# Mutating a minibinder against 8-oxo-dGTP diphosphatase

The target is 8-oxo-dGTP diphosphatase from Pseudomonadota.

Target sequence: MPIIEPDAAQVVAVGIVADSQGRLLIGERPQGKAYAGQWEFPGGKVEPGETVFEALVREFREELNLQVGAAQALFSCTHAYPDREVELHFWQVTDYRGEAQGVEGQNLRWVHSDDLASVNFLEGNRALLKRVCALVWPEPVSSTSARQNAAGPDH

Starting binder sequence: MTYKEFLESYAKRLGFNNIRLISSSPDGRLSRYRYIDDNGEKYRVQMLIYPMEEKLPGYYYVQVIVRPEDAGDDDDNKIENHYVVPESELKQ

Backbone model:
Amino acid sequence: MPIIEPDAAQVVAVGIVADSQGRLLIGERPQGKAYAGQWEFPGGKVEPGETVFEALVREFREELNLQVGAAQALFSCTHAYPDREVELHFWQVTDYRGEAQGVEGQNLRWVHSDDLASVNFLEGNRALLKRVCALVWPEPVSSTSARQNAAGPDH
Amino acid sequence: MTYKEFLESYAKRLGFNNIRLISSSPDGRLSRYRYIDDNGEKYRVQMLIYPMEEKLPGYYYVQVIVRPEDAGDDDDNKIENHYVVPESELKQ
């Protein structure tokens, strides 16, 4: 009888870090690995017994040597790769301590939003770049400016 | 300080200066407030605190969810922020 291993949908926490210069933090997959040379936002799989935020806290400590202090939920979506489906949960990390280091040996870059199109992102992530930037740096819109003022304070 | 007292103080640190308590759980770990902004718009603010224990020893997790007063509890029209707070902040 064939052994059927279901492709379990994976829940993945994705942490967006923006600086005051309009740049986003990204990491390169190392040579010798699948998709070597492609870039991705920091993050990782949510483990059993974790919330998405708890996974972000753990992954940022483990991958980047950063201590997360605050994060805001942005959006989630499902993305189909050739071999599996992934449920991606995007959060902006709005407060952290430390200097980002590629603890797992990955190269890191701070890339300006104007230069994102030139980056060799993982294929599925490229379609999400515009949505990420729009949420991190929203454009003022006359009908929504009162709404942003009324959303309550952040940091 | 108690959890209930901490949550109210923390809400004010976040800038929710015009709040009124609606309810608090018996252990003080969940509090709900009405917030009125400078324009007179009304919101519901929900705050939750619990220790992170083994996941991050020495820290509390704090969740803050803000919705317009007329939004349902399942409404996507919300701002949701999560925080990590050192335990020492509750001891004083």

All structures and binding outcomes here are computed predictions, not measurements.

## Trial 1: p.Lys55Gln and p.Glu80His

What happens when binder loop residue Lys55 becomes glutamine and strand residue Glu80 becomes histidine?

Prediction: The pair is expected to reduce affinity sharply. In the starting design, Lys55 forms a salt bridge with target Glu54 and hydrogen-bonds to target Gly49's backbone, while Glu80 pairs backbones with target Ala73. Neutral glutamine cannot form that bridge, but the mutant has no reliable docking arrangement, and neither mutation can be blamed alone.

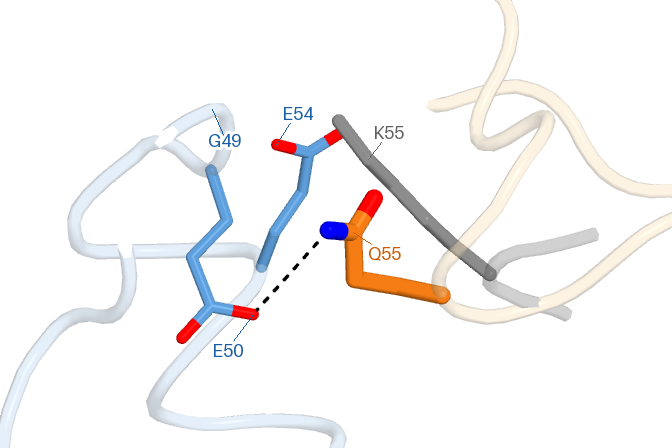
Mutation p.Lys55Gln near target Gly49, Glu50 and Glu54, with the old side chain gray, the new one orange and target residues blue. These views use one predicted model apiece and draw its polar contacts as dashes; the discussion ignores those that don't recur across predictions.

## Trial 2: p.Tyr83His

How does histidine compare with tyrosine at binder strand position 83?

Prediction: Computed binding goes down. Like tyrosine, histidine rests against target Ala70, and it adds contacts with Ala150 and Ala151 in the target's C-terminal tail. These additions leave the decline unexplained, though a smaller, more polar ring may cover Ala70 less well.

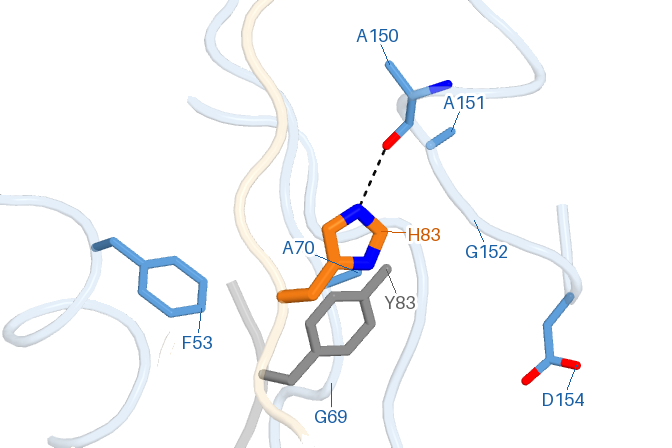
Mutation p.Tyr83His with target Ala70, Ala150 and Ala151.

## Trial 3: p.Asn81Phe and p.Tyr83Phe

What follows from placing phenylalanine at binder strand positions 81 and 83?

Prediction: This variant underperforms in silico. Both rings reach target Ala150, and Phe83 retains target Ala70. However, Phe81 cannot replace Asn81's hydrogen bond to target Gln72, and binder Glu80 loses its backbone pairing. The extra nonpolar contact apparently fails to compensate.

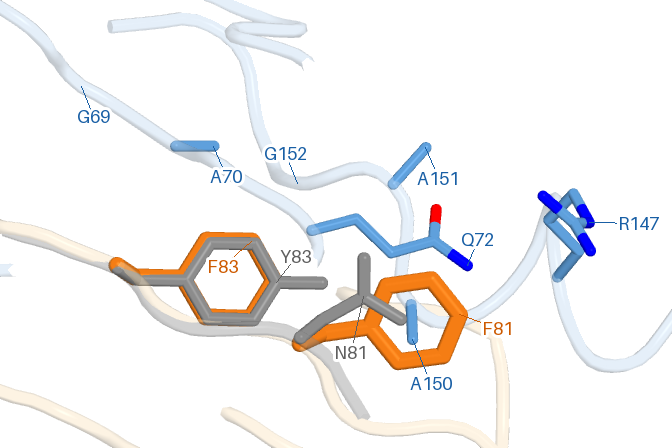
Mutations p.Asn81Phe and p.Tyr83Phe near target Ala70, Gln72 and Ala150, with the old binder overlaid on the new pose.

## Trial 4: p.Tyr50Phe and p.Asn81Gly

What is the effect of removing the binder's Tyr50 hydroxyl and Asn81 side chain?

Prediction: The result is expected to be a much weaker binder. These strand residues give up their hydrogen bonds to target Glu54 and Gln72, respectively. Binder Tyr59 also releases target Gln67, and Glu80 releases target Ala73, suggesting that the disruption spreads along the interface.

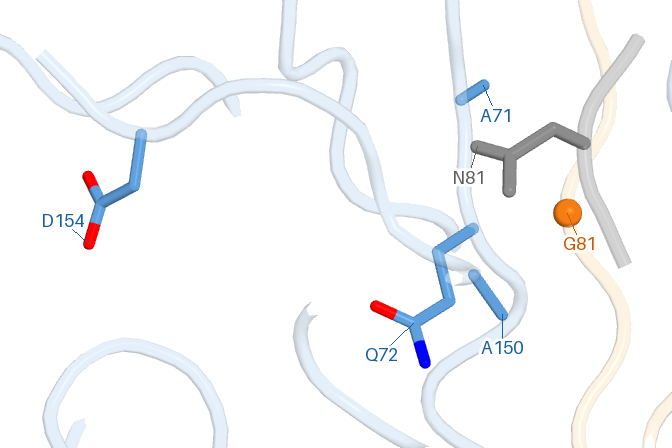
Mutation p.Asn81Gly with target Ala71, Gln72 and Ala150.

## Trial 5: p.Glu80Trp

How does the binder respond to tryptophan at position 80?

Prediction: The mutation is computed to be highly unfavorable. Glu80's backbone pairing with target Ala73 gives way to glancing contact, and binder Tyr50 and Tyr59 lose their hydrogen bonds to the target. The bulky ring may keep the strands from aligning.

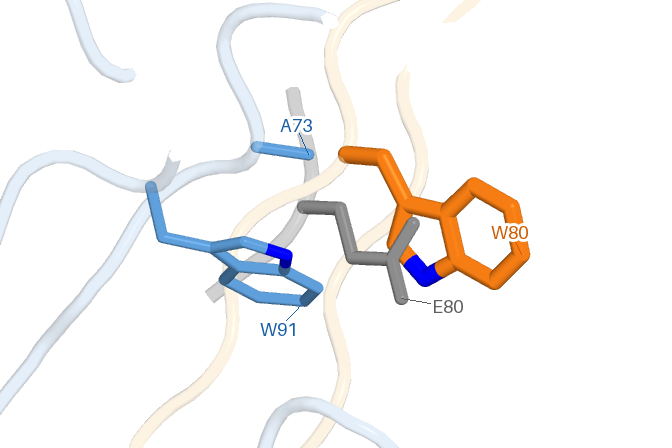
Mutation p.Glu80Trp with target Ala73 and Trp91.

## Trial 6: p.Phe16His

What does histidine do in place of binder loop residue Phe16?

Prediction: Computed binding is essentially unchanged. Phenylalanine only grazes target Gly152, and histidine makes no lasting contact, so there is probably little to lose. The starting design remains the current lead.

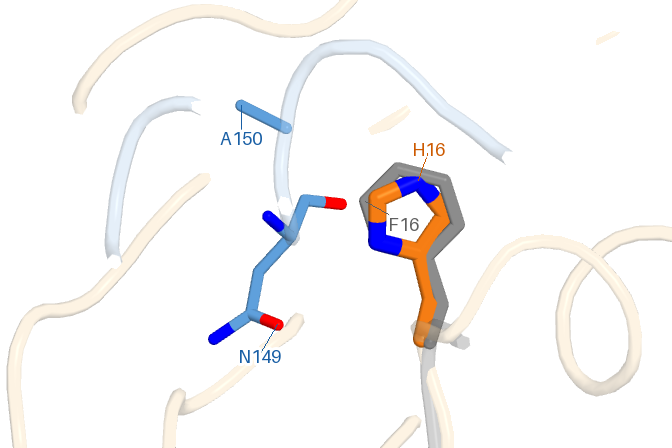
Mutation p.Phe16His near target Asn149 and Ala150, with the old binder overlaid on the new pose.

## Trial 7: p.His82Gln

How does glutamine fare at binder strand position 82?

Prediction: It outperforms histidine in silico, and this design becomes the current lead. Both residues lie against target Phe53 and Trp91 and pair backbones with target Ala71. Binder Glu80 now also touches Trp91. An amide may fit beside these aromatic rings more comfortably than histidine's ring does.

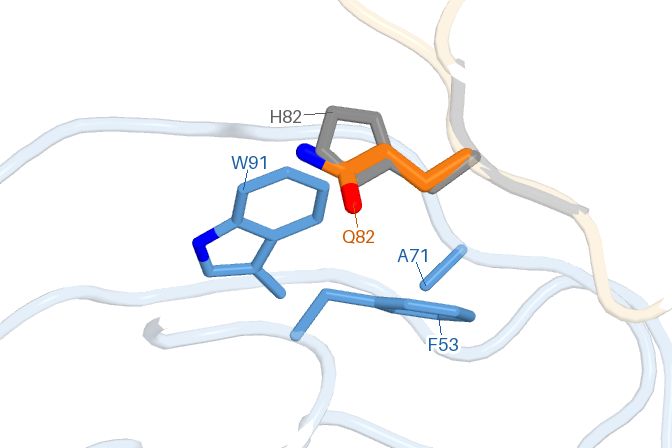
Mutation p.His82Gln with target Phe53, Ala71 and Trp91.

## Trial 8: p.Arg29Ser and p.Gln82Asn

What changes when binder Arg29 becomes serine and Gln82 shortens to asparagine?

Prediction: The variant performs about as well as the current lead in silico, and is not carried forward. Loop position 29 has no persistent target contact in either form. Asn82 preserves the contacts with target Phe53, Trp91 and Ala71, suggesting that either amide length fits.

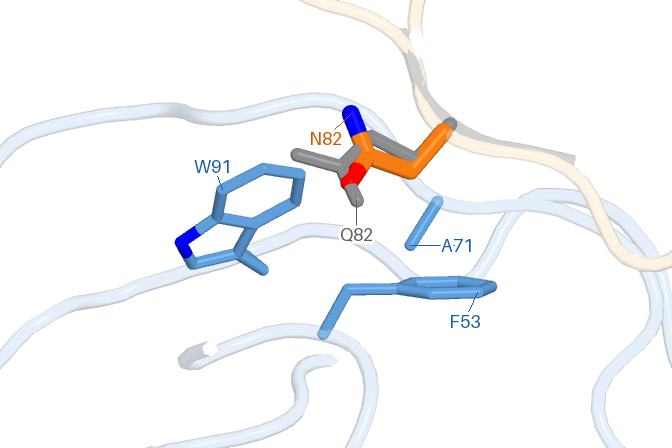
Mutation p.Gln82Asn with target Phe53, Ala71 and Trp91.

## Trial 9: p.Asn81Gln

What comes of lengthening binder Asn81 to glutamine?

Prediction: The longer amide is expected to reduce affinity. It still touches and hydrogen-bonds to target Gln72, but the binder shifts position. Accommodating the extra methylene may compromise the fit elsewhere.

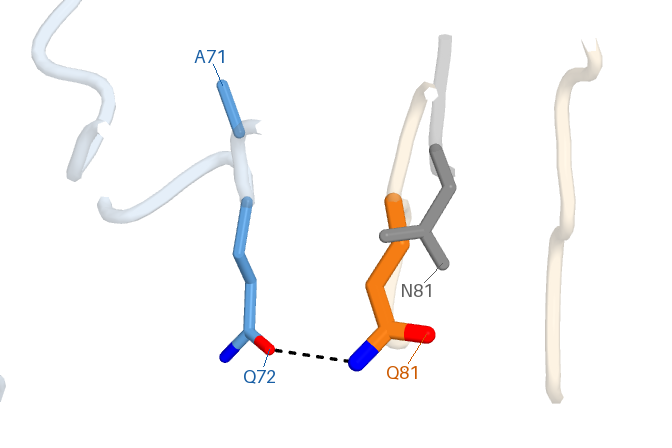
Mutation p.Asn81Gln with target Ala71 and Gln72.

## Trial 10: p.Glu80Gly

How does glycine behave at binder position 80?

Prediction: Computed binding goes down steeply. The current lead's Glu80 pairs with target Ala73 and leans on target Trp91, whereas the mutant yields no trustworthy docked structure. Glycine can still form backbone hydrogen bonds, but its flexibility may loosen the strand that presents them.

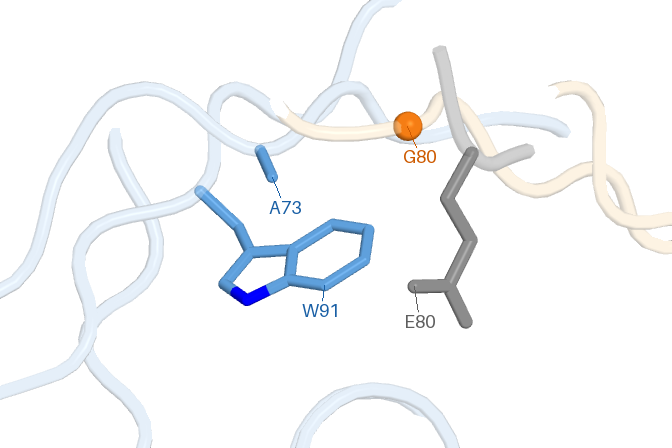
Mutation p.Glu80Gly with target Ala73 and Trp91.

## Trial 11: p.Ile79Tyr and p.Asn81His

What happens with aromatic rings at binder strand positions 79 and 81?

Prediction: The pair underperforms badly in silico. In the current lead, Ile79 and Asn81 both touch target Gln72. Tyr79 contacts target Ala150 instead, while His81 stays against Gln72 without the hydrogen bond. Weakening this shared grip may explain the drop.

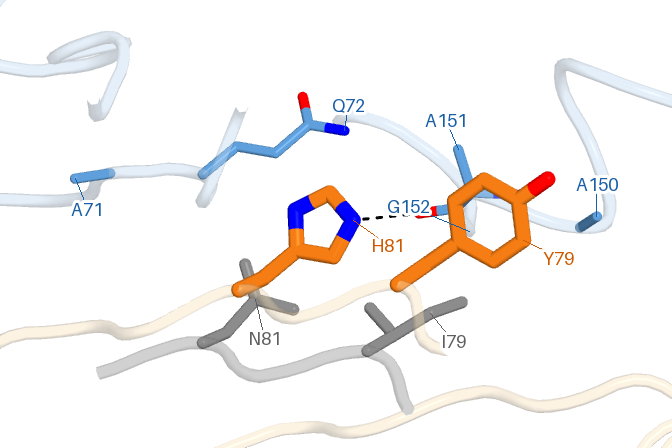
Mutations p.Ile79Tyr and p.Asn81His with target Gln72, Ala150 and Ala151.

## Trial 12: p.Glu80Asp and p.Val84Ala

What is the effect of shortening binder strand residues Glu80 and Val84?

Prediction: Computed binding holds roughly steady, and the current lead stays. Asp80 loses contact with target Trp91, and Ala84 no longer packs against target Gly69, though it still touches target Phe53. Both retain their backbone pairing, which seems to matter more.

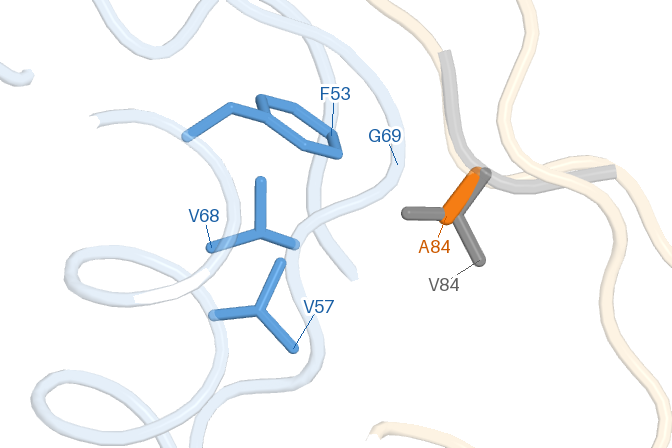
Mutation p.Val84Ala with target Phe53, Val68 and Gly69.

## Trial 13: p.Glu80Asp

How does aspartate fare alone at binder position 80?

Prediction: The mutation is computed to be about neutral and is not kept. The binder shifts and position 80 leaves target Trp91, but pairing with target Ala73 survives. Unlike tryptophan or glycine, either acid appears to support the strand's alignment.

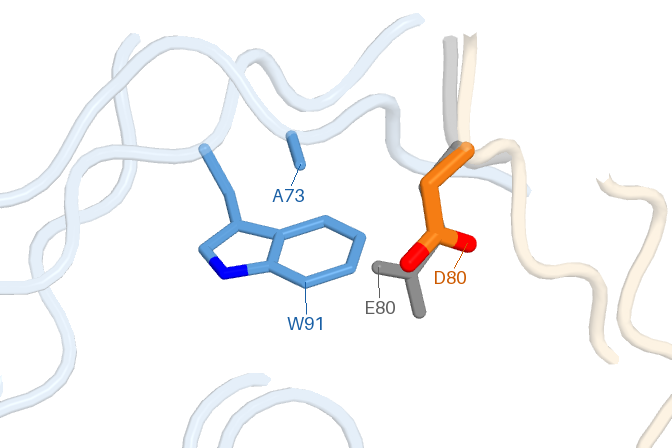
Mutation p.Glu80Asp with target Ala73 and Trp91.

## Trial 14: p.Ile79Leu and p.Asn81Lys

What follows when binder Ile79 becomes leucine and Asn81 becomes lysine?

Prediction: This design is expected to be a weaker binder. Both new residues touch target Gln72, but position 81's hydrogen bond disappears. The binder also moves, breaking the bonds from its Lys55 and Tyr59 to target Gly49 and Gln67, which plausibly adds to the cost.

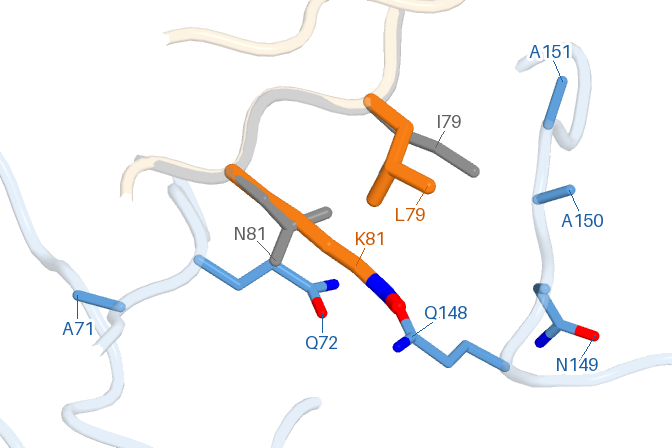
Mutations p.Ile79Leu and p.Asn81Lys near target Ala71 and Gln72, with the old binder overlaid on the new pose.

## Trial 15: p.Asn81Arg

How does arginine compare with asparagine at binder position 81?

Prediction: Arginine is computed to be unfavorable. It keeps the hydrogen bond to target Gln72 and adds a salt bridge to target Asp154, but binder Tyr59 lets go of target Gln67. A bridge to the probably flexible tail may be worth little.

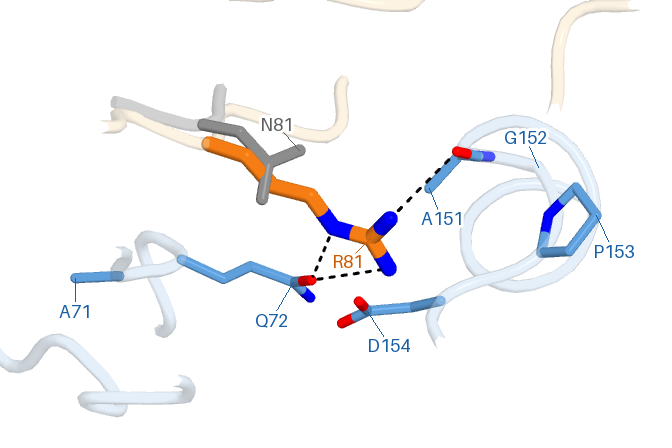
Mutation p.Asn81Arg with target Gln72, Ala151 and Asp154.

## Trial 16: p.Tyr61Leu and p.Val84Thr

What happens when binder strand residues Tyr61 and Val84 become leucine and threonine?

Prediction: Together they are expected to enhance affinity, giving a new current lead. With the binder slightly or wholly reseated, Leu61 keeps tyrosine's contact with target Phe53 and adds target Glu54. Threonine, shaped like valine but bearing a hydroxyl, retains Phe53 contact and backbone pairing with target Gly69, while gaining a hydrogen bond to target Val68's backbone. Either mutation, or both, could be responsible.

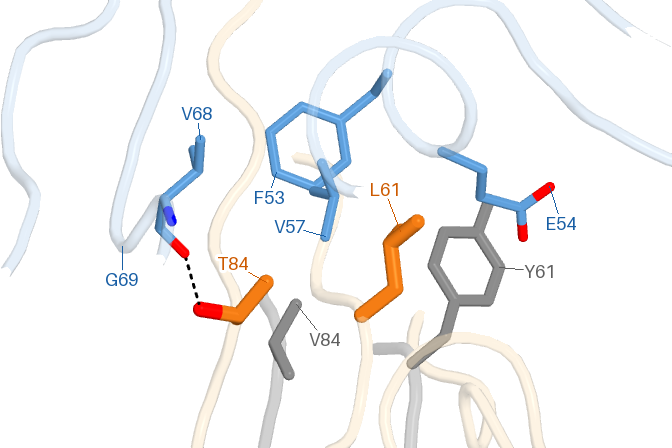
Mutations p.Tyr61Leu and p.Val84Thr with target Phe53, Glu54, Val68 and Gly69.

## What the target wants from a binder

The best design carries p.Tyr61Leu, p.His82Gln and p.Val84Thr. It far outperforms the start in silico, with a confidently predicted interface.

Final binder sequence: MTYKEFLESYAKRLGFNNIRLISSSPDGRLSRYRYIDDNGEKYRVQMLIYPMEEKLPGYYLVQVIVRPEDAGDDDDNKIENQYTVPESELKQ

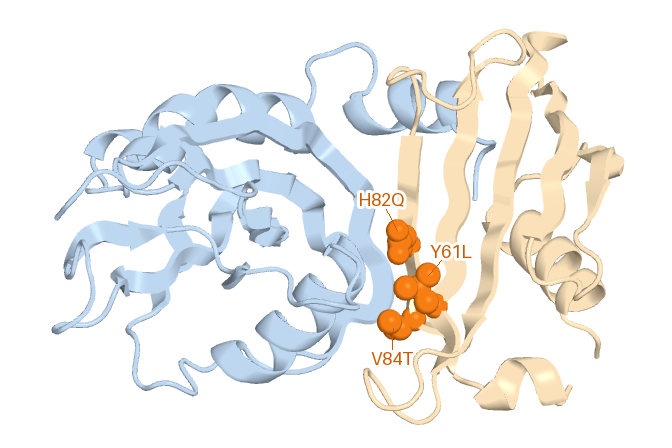
The final complex, with the target pale blue, the binder pale orange and side chains that differ from the start as orange spheres.

The predictions favor a binder strand whose positions 80, 82 and 84 pair backbones with target Ala73, Ala71 and Gly69. They favor an acid at 80, asparagine at 81 facing target Gln72, an amide at 82 beside target Phe53 and Trp91, and tyrosine at 83 over target Ala70. Leucine at 61 and threonine at 84 are favored as a pair around Phe53.

The best design also retains binder Tyr50 and Lys55 as polar partners for target Glu54, Tyr59 for target Gln67, and Ile79 against target Gln72, although none is tested alone.

The predictions argue against tryptophan or glycine at binder position 80, longer side chains at 81, and sacrificing hydrogen bonds along the interface for contacts with the target's tail.